# Reading a nanobody interface one swap at a time

The target is a nuclear transport factor 2 family protein from Hoeflea.

Target sequence: MLDRWYTALFDVNRVAIADLLADDAVITLEDLGVTQTKAEFIEALDEWEEAVENANLAWQLEAGTESDATRASVLVCYQFPDNETMIREVFGFHDSKIVSSVQTAVGDSCENF

Starting nanobody: QVQLVETGGGLVQAGGSLRLSCVASGGTFSIAAMGWFRQAPGKERDFVAGIIKFADMKYYQDSVKGRFTISRDNAKNTVYLQMNSLKPEDTAVYYCKASVTYTSSDEESEDVWGRGTLVTVSS

Predicted starting complex, target first:
């Protein structure tokens, strides 16, 4: 599921993204104190598409954490022309769909990735 | 310690515009996100607009979409809020918030708040 998710994000595959998100999914941006519905997340993909055009993305499971059919903790490194950011993304899953994602910045460099 | 200073508040007529600025300073830090919150009299502090460092992604409360624009100048550690088509219900104290990490530390990010700037929109 995670590989399909990050592939869809990088390709901006709106159909795949919508299929992976539960209808009641809640995406939390902890650094802003903001939550998004599925519809709000999909609306934001217009801006994401412009940003990712010249970017790279890599992900791995966070070491020392458990993952299973209900949850995963992931480290994602985003590399843009002007900056790098490492994000911890904690997923909740139900019925093979994402029901929650909590995102937190954990670094400004991918050196420790 | 990181300090945030808001400027640009004031009194404006309905339909008018204001531009808020927030400058982050103090020590060595990295800004993961910056945003604006507002608190009207008798109400809780509500999210208005935010921008995150990666991808320059911007987020807006529904009531301000199309009227407010957030932007940043990373060279100045500054975030701006352009407020157009202001309405009396936009009257509030506007607070800047930043989520910061210190580049010389293993510590997690912390939230920093400004002291706020008053925006009054008269009918």
């Amino acid at each position: 599921m995670l590989d399909r998710w990050y592939t869809a994000l990088f390709d901006v595959n709106r159909v795949a993204i919508a299929d992976l998100l539960a209808d009641d999914a809640v995406i939390t941006l902890e650094d802003l104190g903001v939550t998004q519905t599925k519809a709000e997340f999909i609306e934001a993909l217009d801006e994401w598409e412009e940003a990712v055009e010249n970017a790279n993305l890599a992900w791995q499971l966070e070491a020392g954490t458990e993952s299973d059919a209900t949850r995963a903790s992931v480290l994602v490194c985003y590399q843009f022309p002007d900056n790098e950011t490492m994000i911890r993304e904690v997923f909740g899953f139900h019925d093979s769909k994402i029901v929650s994602s909590v995102q937190t910045a954990v670094g400004d460099s991918c050196e420790n990735f | 310690q990181v300090q945030l200073v808001e400027t640009g508040g004031g009194l404006v007529q309905a339909g008018g515009s204001l531009r808020l600025s927030c400058v982050a300073s103090g020590g060595t830090f990295s800004i993961a996100a910056m945003g604006w919150f507002r608190q009207a009299p008798g109400k809780e502090r509500d999210f208005v607009a935010g921008i995150i460092k990666f991808a320059d992604m911007k987020y807006y409360q529904d009531s301000v979409k199309g009227r407010f624009t957030i932007s940043r100048d990373n060279a100045k550690n500054t975030v701006y809020l352009q407020m157009n088509s202001l309405k009396p219900e936009d009257t509030a104290v506007y607070y800047c918030k930043a989520s910061v990490t210190y580049t010389s530390s293993d510590e997690e990010s912390e939230d920093v708040w400004g002291r706020g700037t008053l925006v009054t929109v008269s009918s």

Every structure and every ranking below is a computer model's prediction, not a laboratory observation. Residues are numbered sequentially along each chain shown.

## 1. Tyr59Asp

Tyr59 sits in the nanobody's CDR2, where it rests against the target's Leu29, Leu32 and Gln36. The reference, meaning the best design so far, is here the starting nanobody. What happens when this large aromatic ring gives way to a short, negatively charged side chain?

Result: the variant ranks far lower, and the reference is unchanged. The model no longer places residue 59 with any confidence. A likely reason is that a charged carboxylate is a poor partner for two leucines, which the ring could cover.

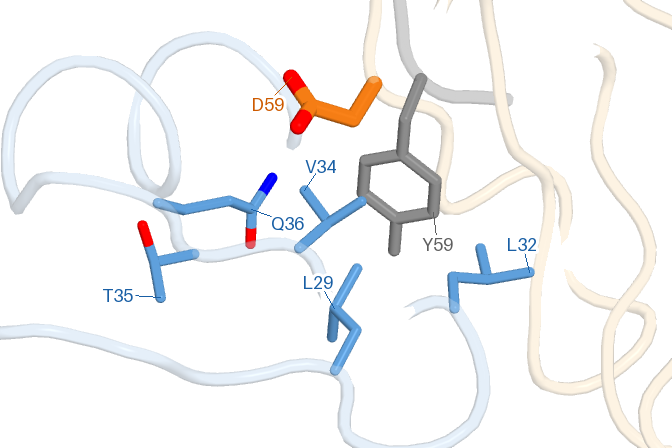
Close-up of Tyr59Asp, with the old side chain gray, the new one orange and the target's Leu29, Leu32, Val34, Thr35 and Gln36 in blue. The close-ups each come from a single predicted structure, whose polar contacts are dashed; some don't hold up in repeat predictions, and the text doesn't count them.

## 2. Gly50Pro

Gly50, at the start of CDR2, makes only slight contact with the target's Leu32. Does it matter if this residue, which has no side chain, becomes proline?

Result: this one also ranks far lower than the reference, which stays in place. Proline 50 has no reliable position in the model. The lost contact was minor, so the cause may lie in the loop itself: proline is bulkier than glycine and stiffens the backbone.

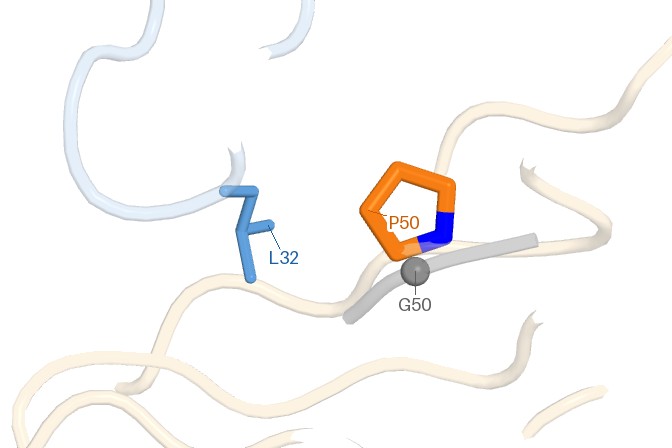
Close-up of Gly50Pro beside the target's Leu32.

## 3. Ile51Tyr/Lys58Arg

Two CDR2 residues change together. Ile51 grazes the target's Leu32. Lys58 forms a salt bridge with Glu47, on a target helix, and its backbone also hydrogen-bonds to that residue. Can a larger aromatic at 51 and a different positive side chain at 58 do the same work?

Result: the variant ranks level with the reference, and neither swap is kept. Tyr51 still only grazes Leu32. Arg58 keeps the backbone hydrogen bond, though the salt bridge is no longer seen. Arginine does preserve the positive charge near Glu47, which may be why little changes.

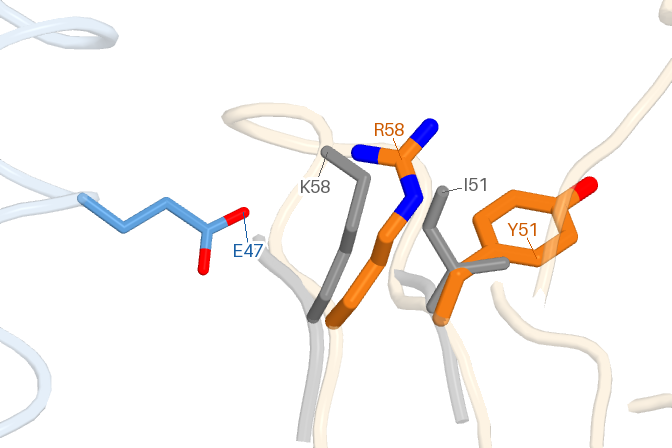
Close-up of Lys58Arg and Ile51Tyr, with the target's Glu47.

## 4. Ser30Asn

Ser30, in CDR1, hydrogen-bonds to the target's Asp108 and lies against it. Would asparagine, a slightly larger polar residue, hold the same spot?

Result: there is no real difference in rank, so the reference keeps Ser30. Asn30 makes the same hydrogen bond and the same close contact with Asp108. Both side chains are polar and uncharged, which probably makes them interchangeable here.

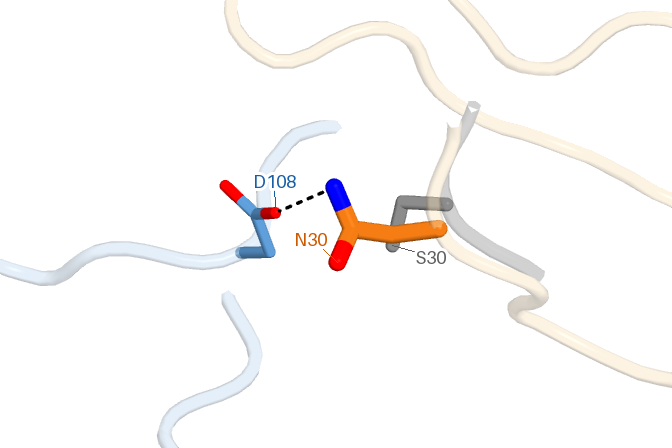
Close-up of Ser30Asn at the target's Asp108.

## 5. Ala32Ser/Met57His

Ala32, in CDR1, lightly touches the target's Asp31 and Ala105. Met57, in CDR2, lies against Ala44, Glu47 and Trp48 on a target helix. How does the interface respond when both become more polar?

Result: the pair ranks far lower, leaving the reference as it was. Neither new residue is placed with confidence. Histidine is more polar than methionine and may suit the surface of Ala44 and Trp48 less well, but the swaps came together, so the drop can't be assigned to either.

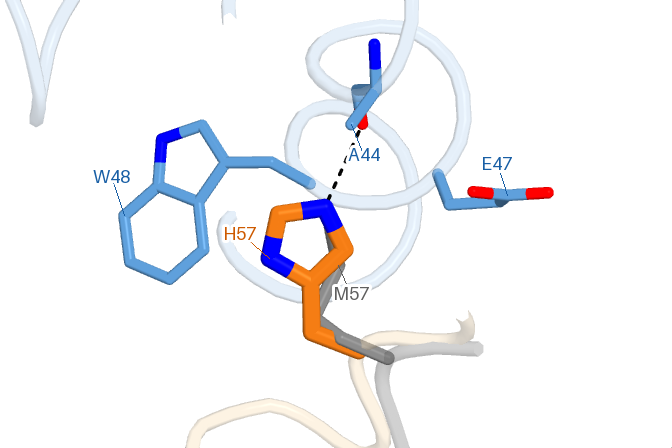
Close-up of Met57His near the target's Ala44, Glu47 and Trp48.

## 6. Ala32Val/Tyr59Asn

Here Ala32, with its light touch on the target's Asp31 and Ala105, gains a little bulk. Tyr59, which covers Leu29, Leu32 and Gln36, becomes a small polar residue. Is asparagine, which is uncharged, easier to accommodate at 59 than aspartate?

Result: the variant ranks far lower, and the reference stands. Both new residues lack a dependable position. Asparagine offers the leucines little hydrophobic surface, a plausible part of the problem, though Ala32Val may contribute too.

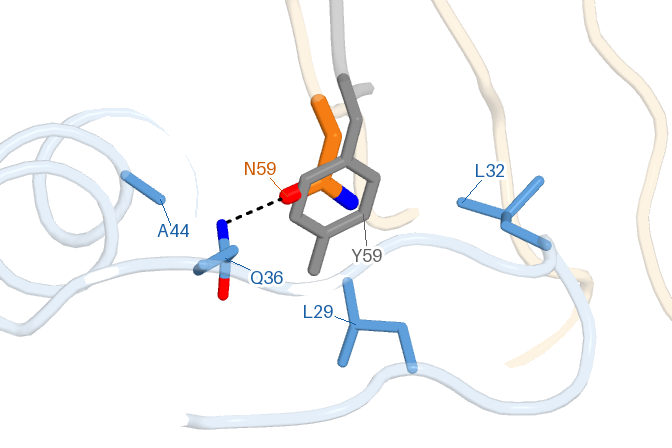
Close-up of Tyr59Asn with the target's Leu29, Leu32, Gln36 and Ala44.

## 7. Asp56Lys

Asp56, in CDR2, comes close to the target's Glu47 without much contact. Both are negatively charged. Does reversing the charge on the nanobody's side help?

Result: the variant ranks lower, so Asp56 remains in the reference. Lys56 has no trustworthy position in the model. Simple charge pairing would have favored lysine beside Glu47, and the contacts don't explain why the prediction goes the other way.

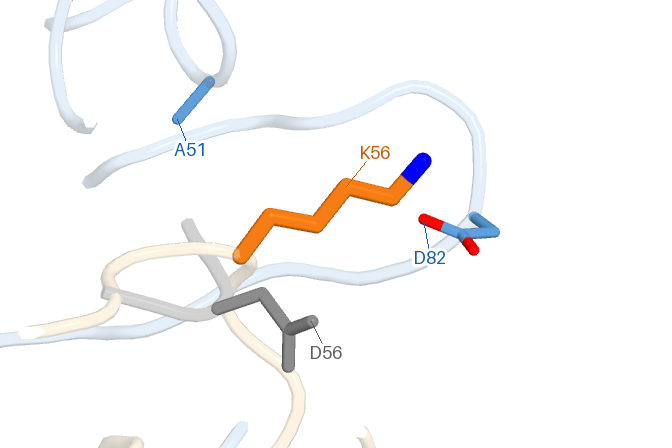
Close-up of Asp56Lys, with the target's Ala51 and Asp82.

## 8. Thr103Ile

Thr103 is in CDR3 but has no lasting contact with the target. What does a more hydrophobic side chain do there?

Result: it ranks about the same as the reference, which is kept. Ile103 finds no lasting contact either. With nothing gained or lost at the target's surface, an unchanged rank is unsurprising.

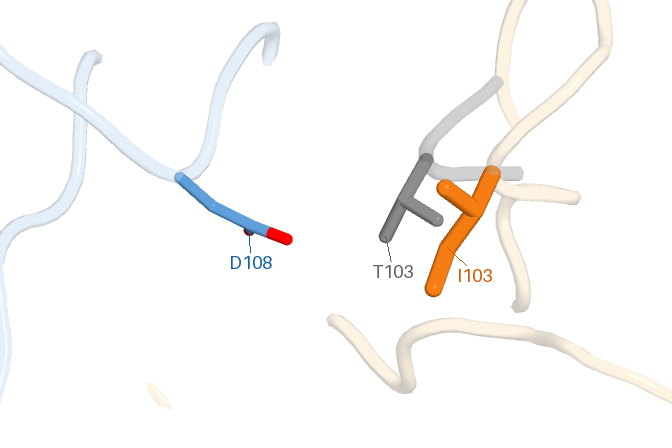
Close-up of Thr103Ile, with the target's Asp108.

## 9. Lys58Tyr

Lys58 returns, with its salt bridge and backbone hydrogen bond to the target's Glu47. This time the replacement is aromatic and uncharged. Can tyrosine stand in for lysine?

Result: the variant ranks lower and the reference holds. Tyr58 isn't confidently placed, and both links to Glu47 disappear. The likely reason is charge: tyrosine has no positive group to set against the glutamate, whereas arginine, in the earlier pair, did.

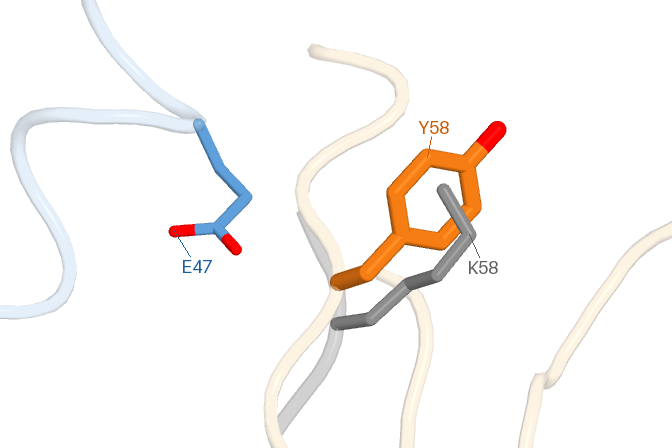
Close-up of Lys58Tyr at the target's Glu47.

## 10. Lys53Arg/Tyr102Asp

Lys53, in CDR2, lightly touches the target's Asn83, Glu84, Thr85 and Asp108. Tyr102, in CDR3, has no steady contact. What follows from exchanging one positive residue for another while an aromatic becomes an acid?

Result: the variant ranks higher and becomes the new reference, carrying both swaps. The contacts give no clear reason. Arg53 now only brushes Asn83, and Asp102 still touches nothing steadily. Nor can the gain be credited to one swap over the other.

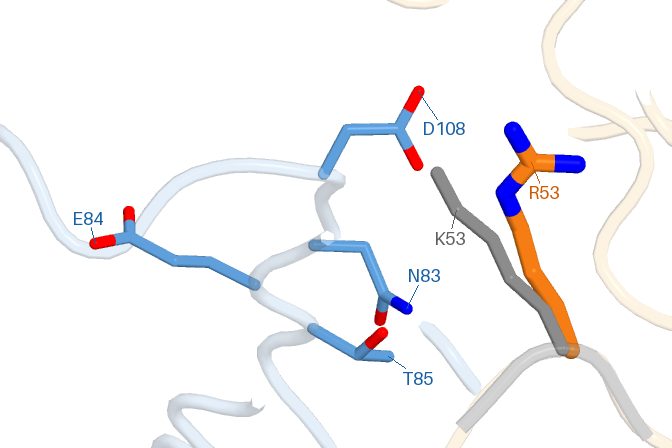
Close-up of Lys53Arg with the target's Asn83, Glu84, Thr85 and Asp108.

## 11. Thr101Met

Thr101, in CDR3, just reaches the target's Ala105. What if a longer, more hydrophobic side chain takes its place?

Result: this variant ranks far higher, and Thr101Met joins the reference. Met101 lies against the target's Ala105, Val106, Gly107 and Asp108. Arg53 also settles: it contacts Thr85, and its side chain hydrogen-bonds to Thr85 and to the backbone of Glu84. Methionine's greater length and hydrophobic character probably let it cover surface that threonine left open.

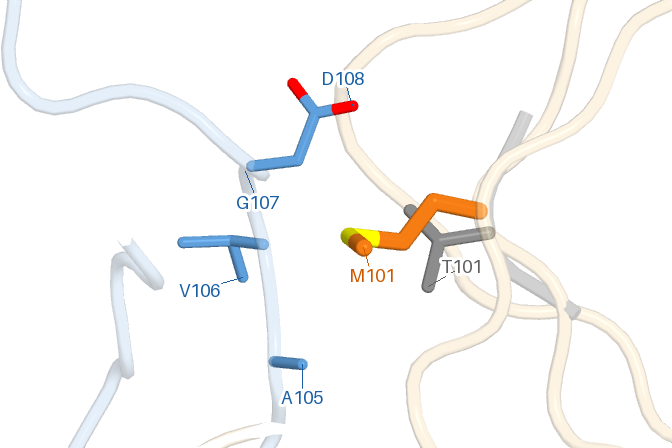
Close-up of Thr101Met along the target's Ala105, Val106, Gly107 and Asp108.

## 12. Tyr59Phe/Ser109Val

Tyr59 covers the target's Leu29, Leu32 and Gln36. Ser109, in CDR3, hydrogen-bonds to Asp31. Each swap removes a hydroxyl group. Does either hydroxyl matter?

Result: the pair ranks lower, and the reference is retained. Phe59 keeps all three of the tyrosine's contacts. Val109 loses the hydrogen bond and only skims Asp31, Thr104 and Ala105, while Arg53 no longer rests against Thr85. Valine's inability to hydrogen-bond through its side chain is a reasonable suspect, but the pairing leaves this unproven.

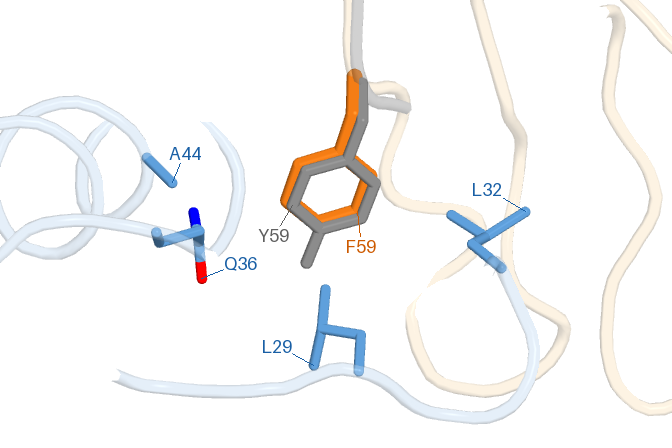
Close-up of Tyr59Phe with the target's Leu29, Leu32, Gln36 and Ala44.

## 13. Phe54Ile

Phe54, in CDR2, sits among the target's Trp48, Tyr78, Phe80, Thr85 and Ile87. Is an aromatic ring needed in this largely hydrophobic setting, or will a smaller, branched side chain do?

Result: the variant ranks higher, so Ile54 enters the reference. It keeps contact with Tyr78, Phe80, Thr85 and Ile87 but gives up Trp48, and Arg53 now also rests against Asp108. Isoleucine may simply fit better, being smaller yet still hydrophobic.

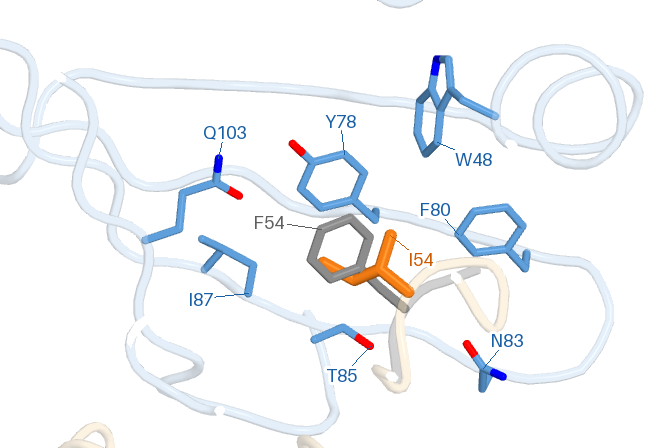
Close-up of Phe54Ile among the target's Trp48, Tyr78, Phe80, Asn83, Thr85, Ile87 and Gln103.

## 14. Tyr59Leu

Tyr59 still covers the target's Leu29, Leu32 and Gln36. Can a hydrophobic side chain with no ring replace it?

Result: the two designs rank about the same, and the reference keeps Tyr59. Leu59 retains Leu29 and Gln36 but loses Leu32. Its hydrophobic character probably makes up for its smaller size.

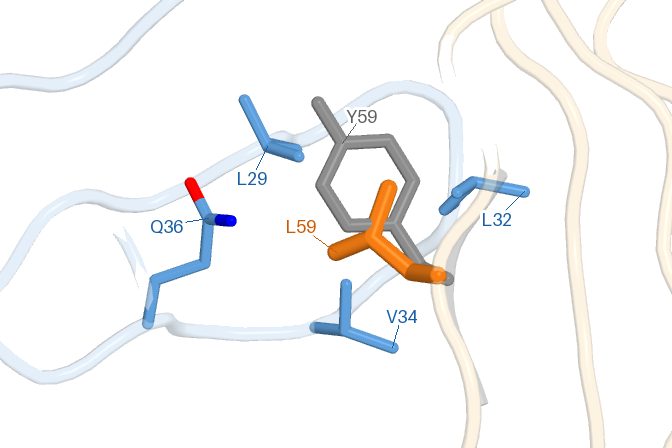
Close-up of Tyr59Leu near the target's Leu29, Leu32, Val34 and Gln36.

## 15. Met57Lys/Asp106Ile

Met57 lies against the target's Ala44, Glu47 and Trp48. Asp106, in CDR3, has no steady contact. One swap brings a positive charge near Glu47, and the other puts a hydrophobic residue in CDR3. How do they balance?

Result: the variant ranks lower and the reference is untouched. Ile106 gains contact with the target's Met86 and Val106. Lys57, however, only grazes Ala44 and Glu47, Lys58 loses both its links to Glu47, and Arg53 moves off Asp108. Two neighboring positive charges may compete for Glu47, though the swaps can't be separated.

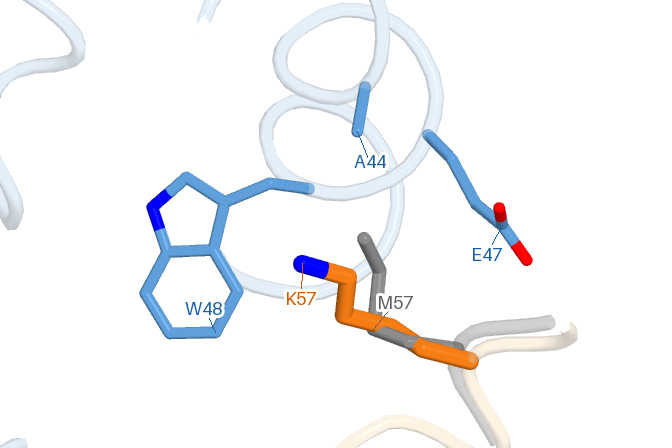
Close-up of Met57Lys at the target's Ala44, Glu47 and Trp48.

## 16. Glu108Leu/Ser109Asn

In CDR3, Glu108 forms a salt bridge with the target's Arg88 and touches Thr104, but it also lies near Glu30, which has the same charge. Ser109 hydrogen-bonds to Asp31 and, backbone to backbone, to Ala105. What happens when the charge goes and the serine grows?

Result: the variant ranks level with the reference, which stays. Leu108 has no steady contact. Asn109 still hydrogen-bonds to Asp31, and its side chain now reaches the backbone of Ala105. Losing the salt bridge may be offset by escaping the repulsion from Glu30.

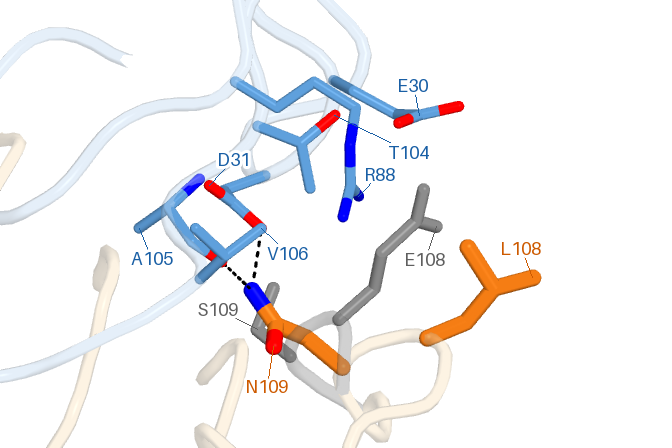
Close-up of Ser109Asn and Glu108Leu with the target's Glu30, Asp31, Arg88, Thr104, Ala105 and Val106.

## 17. Arg53Val/Lys97His

Arg53 now contacts the target's Asn83, Thr85 and Asp108, and its side chain hydrogen-bonds to Thr85 and to the backbone of Glu84. Lys97, in CDR3, lightly touches Glu30, Asp31, Leu32 and Gly33. How much rests on these two positive residues?

Result: the variant ranks far lower, and the reference keeps both. Val53 barely meets Asn83, and His97 keeps only faint contact with Asp31 and Leu32. Valine can't form the side-chain hydrogen bonds arginine made, a probable factor, but Lys97His may share the blame.

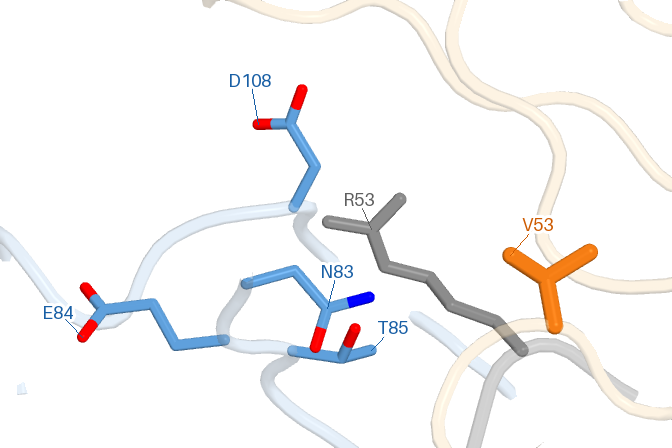
Close-up of Arg53Val with the target's Asn83, Glu84, Thr85 and Asp108.

## 18. Gly50Leu/Ala55Val

Gly50 makes slight contact with the target's Leu32. Ala55, also in CDR2, lies against Trp48 and Phe80. Is there room for more hydrophobic bulk at both places?

Result: the variant ranks far lower, so the reference stands. Neither new residue can be placed reliably. Added bulk is the common thread and may be what the site can't absorb, but which swap does the greater harm is unknown.

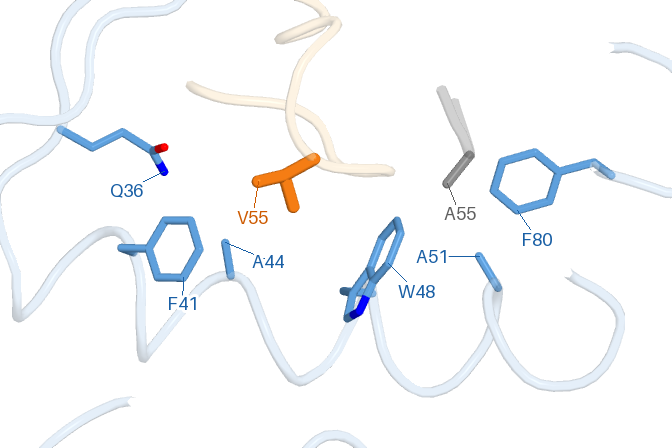
Close-up of Ala55Val, laid onto the earlier design's pose, with the target's Gln36, Phe41, Ala44, Trp48, Ala51 and Phe80.

## 19. Ser30Thr

Ser30 still hydrogen-bonds to the target's Asp108 and lies against it. Does threonine, which keeps the hydroxyl and adds a methyl group, change anything?

Result: it ranks about the same, and Ser30 stays in the reference. Thr30 makes the same contacts with Asp108, although Ala32 no longer rests against Asp31, nor Arg53 against Asp108. The shared hydroxyl probably explains why residue 30 itself behaves alike.

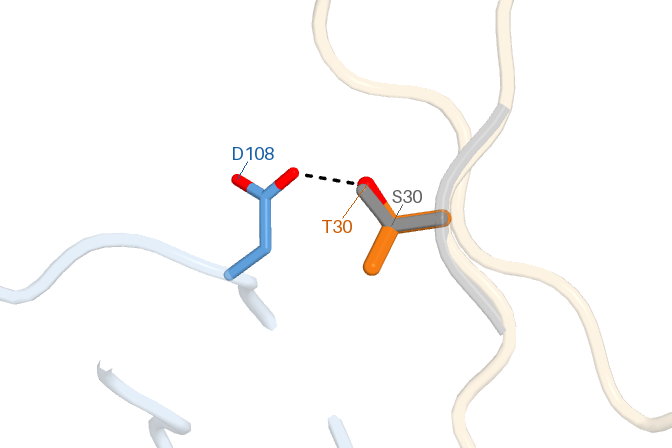
Close-up of Ser30Thr at the target's Asp108.

## The final design

The best design is the last reference, which carries Lys53Arg, Tyr102Asp, Thr101Met and Phe54Ile. It is predicted to rank far higher than the starting nanobody.

Final nanobody: QVQLVETGGGLVQAGGSLRLSCVASGGTFSIAAMGWFRQAPGKERDFVAGIIRIADMKYYQDSVKGRFTISRDNAKNTVYLQMNSLKPEDTAVYYCKASVMDTSSDEESEDVWGRGTLVTVSS

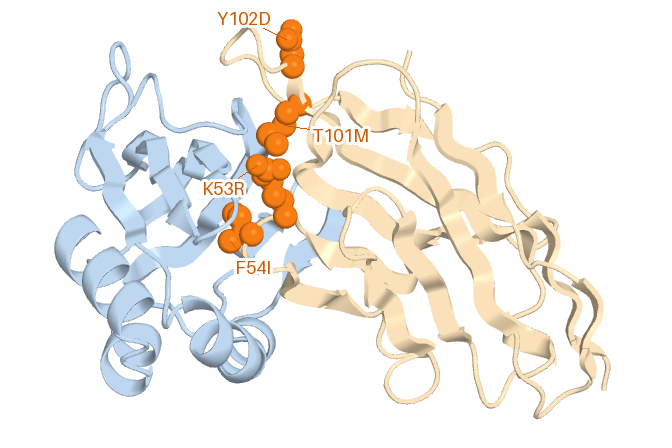
The whole final complex, with the target pale blue, the nanobody pale orange and the side chains that differ from the start shown as orange spheres.

## What this target wants from a binder

The predictions favor hydrophobic side chains at three positions. Residue 101 gives the clearest case: methionine, long enough to cover Ala105 to Asp108, far outranks threonine. At 54, isoleucine outranks phenylalanine among Tyr78, Phe80, Thr85 and Ile87. At 59, beside Leu29 and Gln36, tyrosine and leucine rank alike, while aspartate ranks far lower; asparagine does too, though it was tested alongside another swap.

Polar and charged contacts matter around this core. A positive residue at 58 suits Glu47, since tyrosine there ranks lower. Arginine at 53 looks valuable for its hydrogen bonds near Thr85, but every swap at that position came with another. Residue 30 needs only a small polar side chain for Asp108: serine, asparagine and threonine rank alike. At 109, a residue able to hydrogen-bond to Asp31 seems the safer choice, again judged only from pairs.

The predictions advise against proline at 50, and probably against other bulk there. They also advise against lysine at 56, for reasons the contacts don't show. Replacing Met57 with histidine or lysine accompanied lower ranks, always in company with another swap. The salt bridge from Glu108 to Arg88 may be dispensable, as the pair that removed it held its rank. Whether any of these nanobodies binds in reality is still unknown.